Biochemist: The target is a restriction endonuclease type IV Mrr domain-containing protein from a Candidatus Aenigmatarchaeota archaeon.

Target sequence: MNLSKQFELLVGELYKRKGYRVELNKILRGKSGARHEFDGYCTKGKKVLAFEAKYSYLPISLDDFSRFLMAVDDCKIEEAHMVTNSYFSENILSLALRYRIKLIDGNILRKELIKYNLDSFIAKNDSPFSYFAKIFLDSLDRSKTLSKILIPSNQILHLKLDSIDLTKKLEI

Starting binder: SKKEIRKEIKEDAKEGIEETIKLLKENRGDKELVLFYLGQIAPLLQQLNEIKKKGDLSESDLKFKEEAVEFTREELKKVEQ

Backbone model:
């Protein structure tokens, strides 16, 4: 199972523990007639919530945000959350407020996972966070093998950590 | 204003790093949790680095970032033991 799918399952479990019924990979037809797939479609009584879960080594792009926003608008989703292990570019913050999209970055997600006891679940079940930590820690150790296997070369060119000499060849 | 937004992002990232370091220290006996918390620090360091590139980190913020990088390096060494 790939890391993006594992992350989607983890986020789905978070919303289940919040009391929602969760349908993953939900397809809805929008008012335009177009079909949109949501990573999660969550219901609790009459309350409806959709989420998009993005596992990434990069900040969430405006393109990813815009695709989700268009799907939310077209399907008339009343409450929408974009969830990531990473962070959102600053250009997204004002748009999310304007269009009422809740942004859950890695900081907020960490607190939520702890609150619902999913951090120990992560540790025990080879979660996407375990692999994510390993990738970043190995890049700090400047492993050339790791850059070939775990971080695509184009992402290396766009990621920069003003880091220890050990990561000089791996730009994070 | 974009500069005010970057200031809020910077302070949130610094707080997140501090909170995560505290959690890491409280769980040093659990290798997988330590790895999880180190993985939470890395995106925050990238976020601070982006702010640095825009010239919006103070001298004390730069020192904080450098200390967090060094902490991350040392904790990785310990996990490998």
């Amino acid at each position: 199972m790939n890391l993006s799918k594992q992350f989607e399952l983890l986020v789905g479990e978070l919303y289940k523990r919040k009391g929602y019924r969760v349908e993953l990979n939900k397809i809805l037809r929008g008012k335009s007639g177009a079909r949109h797939e949501f990573d999660g479609y969550c219901t609790k009584g009459k309350k409806v919530l959709a989420f998009e879960a993005k596992y990434s080594y990069l900040p969430i792009s405006l393109d990813d945000f815009s695709r989700f926003l268009m799907a939310v608008d077209d399907c008339k989703i009343e409450e929408a959350h974009m969830v990531t292990n990473s962070y959102f570019s600053e250009n997204i913050l004002s748009l999310a407020l304007r269009y009422r999209i809740k942004l859950i970055d890695g900081n907020i997600l960490r607190k939520e996972l702890i609150k619902y006891n999913l951090d120990s679940f992560i540790a025990k079940n080879d979660s996407p966070f375990s692999y994510f930590a390993k990738i970043f820690l190995d890049s700090l150790d400047r492993s050339k093998t790791l850059s070939k296997i775990l971080i695509p070369s184009n992402q290396i060119l766009h990621l920069k950590l003003d880091s220890i000499d050990l990561t000089k060849k791996l730009e994070i | 204003s974009k500069k005010e937004i970057r200031k809020e992002i910077k302070e949130d990232a610094k707080e997140g790093i501090e909170e995560t370091i505290k959690l890491l220290k409280e769980n040093r006996g659990d290798k997988e949790l330590v790895l999880f918390y180190l993985g939470q620090i890395a995106p925050l360091l990238q976020q601070l680095n982006e702010i640095k590139k825009k010239g919006d980190l103070s001298e004390s913020d730069l020192k904080f970032k450098e200390e967090a990088v060094e902490f991350t390096r040392e904790e990785l060494k310990k996990v490998e033991q």

Structural biologist: Every structure and outcome here is computed, with nothing measured at the bench.

Biochemist: What happens when the binder takes E32N and P43I, both in helix 2?

Structural biologist: E32 rests against target A123, and P43 against target F132. Predicted affinity rises, so both substitutions enter the baseline. The binder shifts, N32 adds a hydrogen bond to A123's backbone, and I43 reaches target S86 as well as F132. Replacing proline may also steady the helix, but neither substitution can be credited alone.

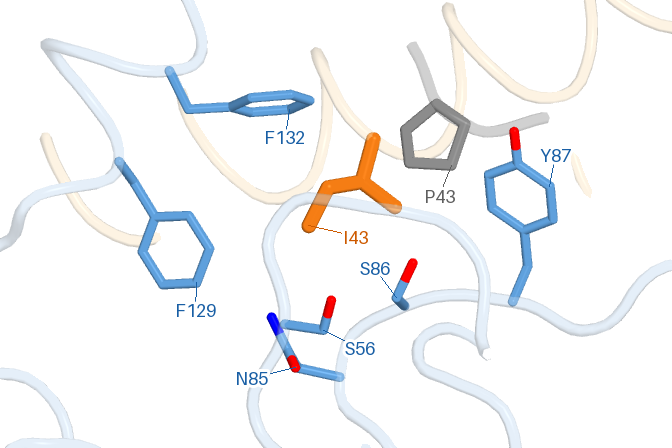
Binder P43I near target S86, Y87 and F132, with the old side chain gray, the new one orange and target residues blue. Each close-up shows one of several predicted models, with close polar atoms joined by dashes; only those that persist from model to model count as bonds in the text.

Biochemist: What about Q40H with Q47F, in the same helix?

Structural biologist: Q40 grazes target N85, G106 and F129, while Q47 lies against target Y87. The modelled interaction gets much weaker, and the binder has no reliable placement. Either ring might be hard to accommodate.

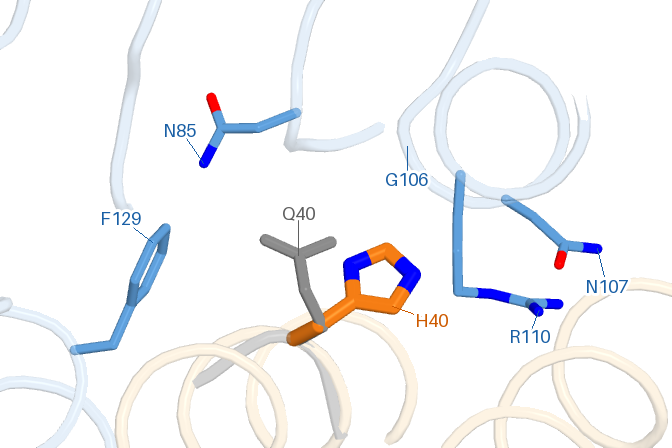
Q40H overlaid on the earlier pose, near target N85, G106 and F129.

Biochemist: And R6Q, in helix 1?

Structural biologist: R6 packs against target E90 and forms a salt bridge with it. Predicted binding is far weaker, with no dependable pose. Glutamine is neutral, so the lost charge pairing is the likely cause.

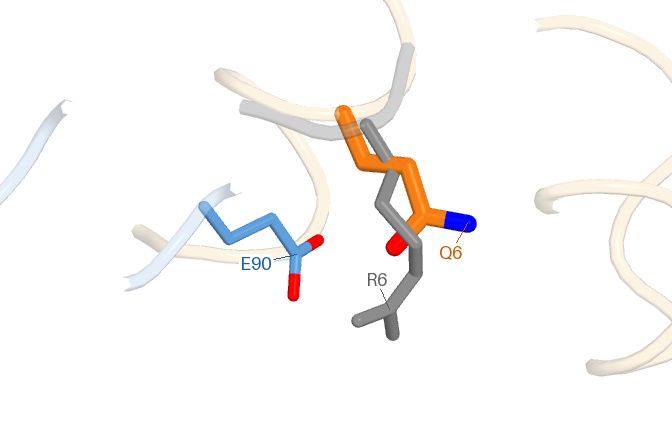
R6Q overlaid on the earlier pose, beside target E90.

Biochemist: How does helix 3 respond to T72Q and L76I?

Structural biologist: T72 touches target L137, and L76 touches target K134. Predicted affinity falls. The pose is uncertain, so I can only suggest that a longer polar residue or altered branching fits this surface poorly.

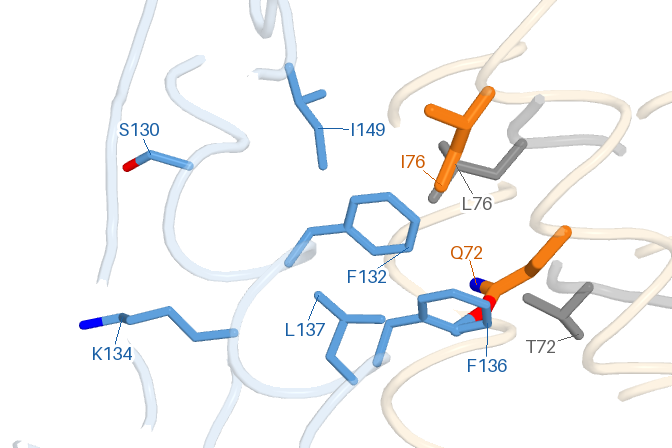
T72Q and L76I near target K134 and L137.

Biochemist: Suppose L76I comes with F36I instead?

Structural biologist: F36, in helix 2, sits against target I122 and F129, and L76 still meets K134. Here predicted affinity falls steeply, leaving no trustworthy pose. The larger drop suggests that this greasy patch needs the broad aromatic ring, though F36I is not isolated.

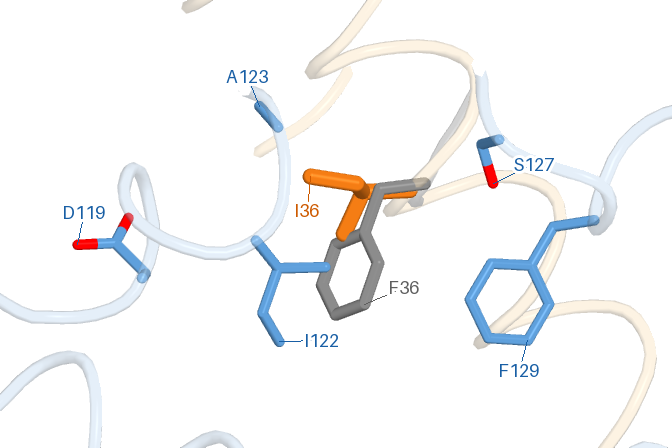
F36I overlaid on the earlier pose, near target I122 and F129.

Biochemist: What does Q47Y do alone?

Structural biologist: Q47 leans on target Y87. The modelled interaction gets much weaker, and the binder's position becomes unclear. Stacking two tyrosines sounds attractive, but a rigid ring may not fit where glutamine does, which could also explain the round containing Q47F.

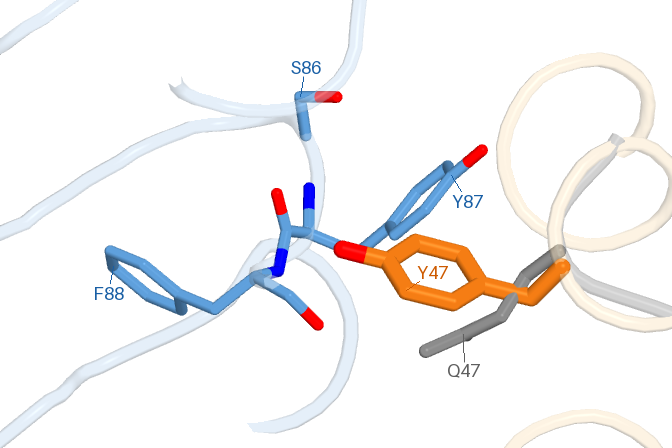
Q47Y overlaid on the earlier pose, beside target Y87.

Biochemist: And E19A together with Y37F?

Structural biologist: E19, in helix 1, forms a salt bridge with target R110, while Y37, in helix 2, hydrogen-bonds to target D119. Predicted binding is weaker, without a convincing pose. Each substitution removes the group making a polar contact, so either could be responsible.

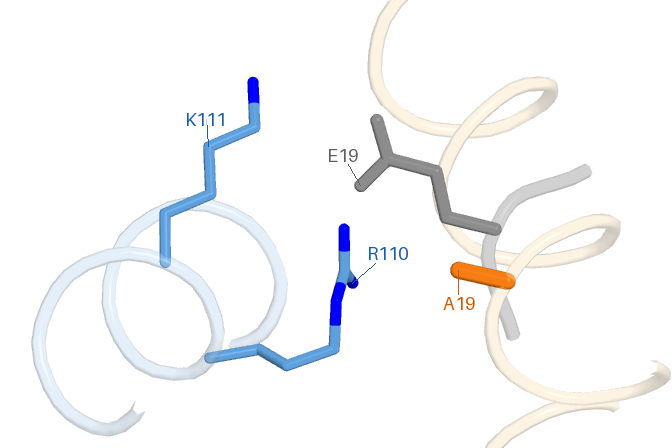
E19A near target R110 and K111.

Biochemist: What comes of L33A, in helix 2?

Structural biologist: L33 covers target D119 and A123. Predicted affinity falls sharply, and no reliable arrangement emerges. Alanine is probably too short to fill that space.

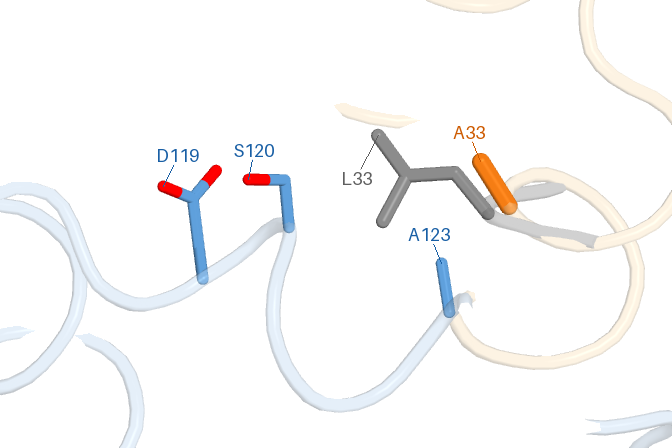
L33A overlaid on the earlier pose, near target D119 and A123.

Biochemist: How about I9V in helix 1 with Q46E in helix 2?

Structural biologist: I9 contacts target L93, and Q46 lies against target Y87 and F136. Predicted binding is much weaker, and the placement is doubtful. Valine may fall short of L93, or glutamate's charge may be costly to bury among aromatic rings.

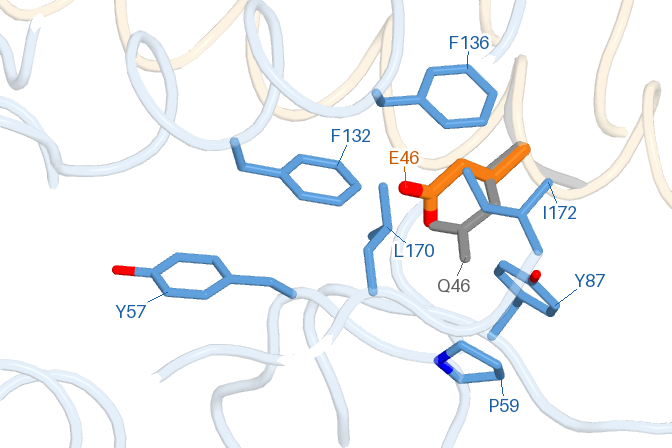
Q46E overlaid on the earlier pose, near target Y57, Y87 and F136.

Biochemist: What happens with Q40E and E50D, both in helix 2?

Structural biologist: Q40 only brushes target N85, G106 and F129, and E50 hardly reaches target Y87. The modelled interaction gets stronger, and both join the baseline. E40 now lies against target R110, while D50 packs against Y87 and hydrogen-bonds to it. Binder Y37 trades its bond to target D119 for contact with R110. An acid near arginine and a better-placed hydrogen bond acceptor could each help, but their shares are unknown.

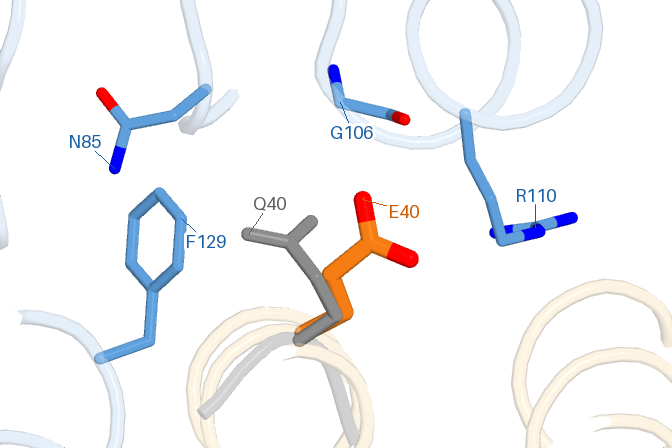
Q40E near target N85, G106, R110 and F129.

Biochemist: And D12E, in helix 1?

Structural biologist: D12 has a backbone hydrogen bond with target N107. Predicted affinity rises greatly, so E12 is carried forward. That bond persists, and the longer side chain finds no new partner. The binder shifts, however: its N32 gains a hydrogen bond to target S130, and its L35 meets target K134. Glutamate suits helices better than aspartate, which might help, but the local contacts don't explain the gain.

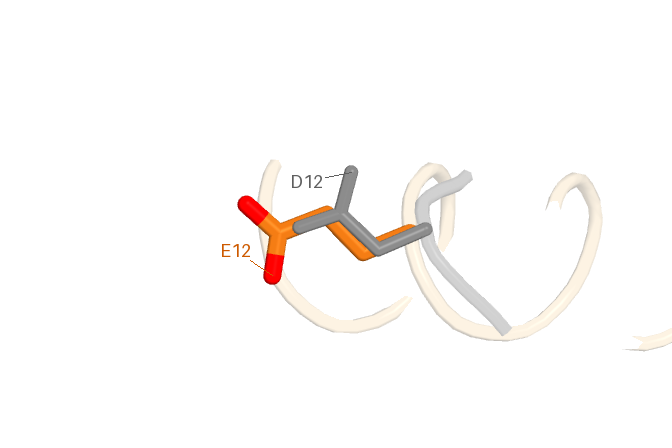
D12E, with no target residue close enough to be drawn.

Biochemist: What about Q47R with L76F?

Structural biologist: In this baseline, Q47 touches target Y87 and L76 touches target L137. Predicted binding is far weaker. Yet R47 keeps Y87 and adds a salt bridge to target D105, while F76 spreads over target A133, K134 and L137. The binder moves, losing the N32 and L35 contacts gained last round while picking up others. The larger side chains may buy local contacts at the expense of overall fit.

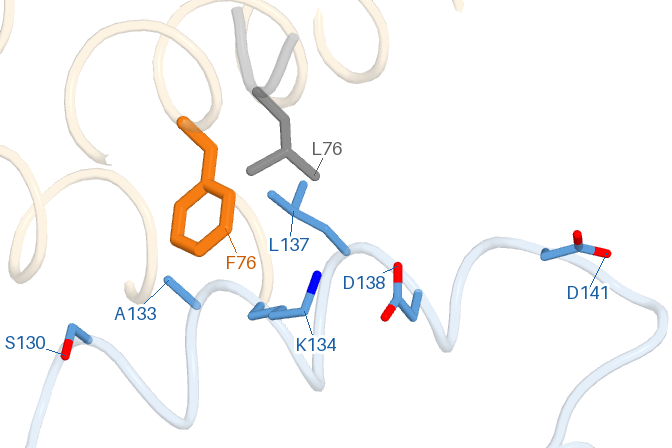
L76F near target A133, K134 and L137.

Biochemist: And I43K with L76N?

Structural biologist: I43 nestles among target Y57, S86 and Y87, while L76 rests on target L137. The modelled interaction gets much weaker, with no credible pose. Both substitutions put polar groups into largely hydrophobic contacts, a plausible cost at either site.

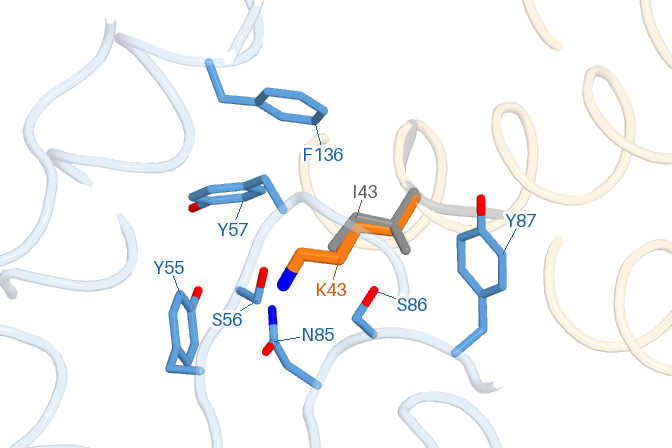
I43K overlaid on the earlier pose, near target Y57, S86 and Y87.

Biochemist: What does R6Y do?

Structural biologist: R6 still holds its salt bridge to target E90. Predicted affinity falls a long way. Y6 packs against E90 and hydrogen-bonds to it, but the binder shifts, its I9 leaving target L93 and its N32 leaving target S130. As with glutamine, a neutral side chain seems unable to replace the positive charge.

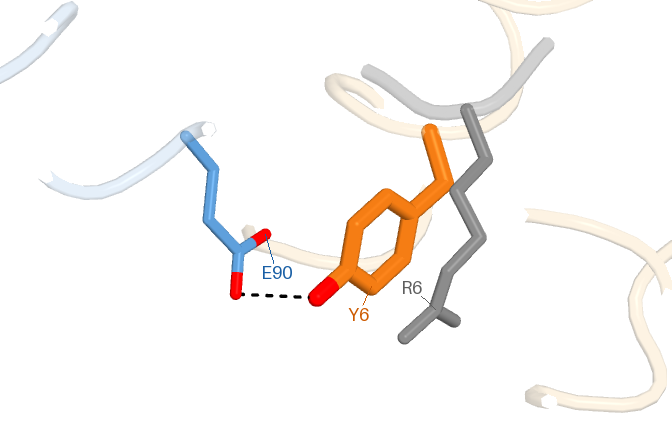
R6Y beside target E90.

Biochemist: And A42W, in helix 2?

Structural biologist: A42 sits against target F136. Predicted binding is much weaker. Despite its size, W42 only skims target Y57, F136 and I172. The binder moves, breaking the salt bridge from its E19 to target K111 and the bond from its N32 to target S130. Tryptophan probably disrupts a close approach that alanine allows.

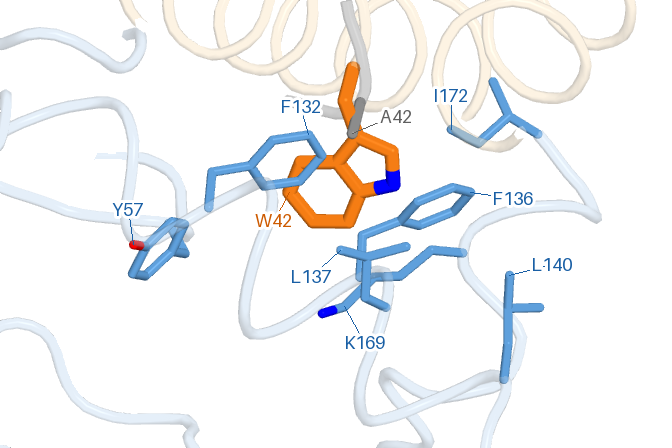
A42W near target Y57, F136 and I172.

Biochemist: Which design comes out best overall?

Structural biologist: The baseline carrying D12E, E32N, Q40E, P43I and E50D. Its predicted binding is far stronger than the starting binder's, and its interface is modelled with confidence.

Final binder: SKKEIRKEIKEEAKEGIEETIKLLKENRGDKNLVLFYLGEIAILLQQLNDIKKKGDLSESDLKFKEEAVEFTREELKKVEQ

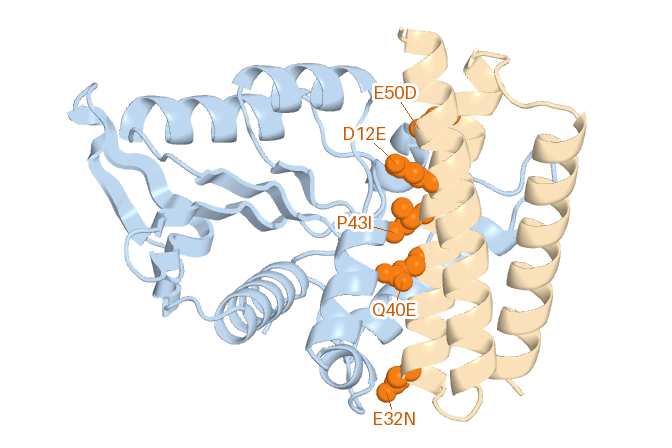
The final complex, with the target pale blue, the binder pale orange and side chains that differ from the start as orange spheres.

Biochemist: So what does this target want from a binder?

Structural biologist: The predictions favor a hydrophobic face along helix 2, supported by polar contacts. On the binder, that means aromatic F36 against target I122 and F129, I43 among target Y57, S86 and Y87, small A42 against target F136, and leucine's bulk at 33. Binder I9 and L76 add packing against target L93 and L137.

They also favor a positive charge at binder position 6, facing target E90, and glutamate over aspartate at 12. Binder E19 pairs with target R110 and K111, N32 bonds to the target's S130 and backbone at A123 and K124, and Q46, Q47 and D50 surround target Y87. The evidence is clearest for positions 6, 12, 33, 42 and 47, each changed alone.

The predictions argue against neutralizing position 6, trimming 33 to alanine, or putting a large ring at 42 or 47. Less certainly, they disfavor polar side chains at 43 and 76. An added local contact is worth little if the rest of the interface slips.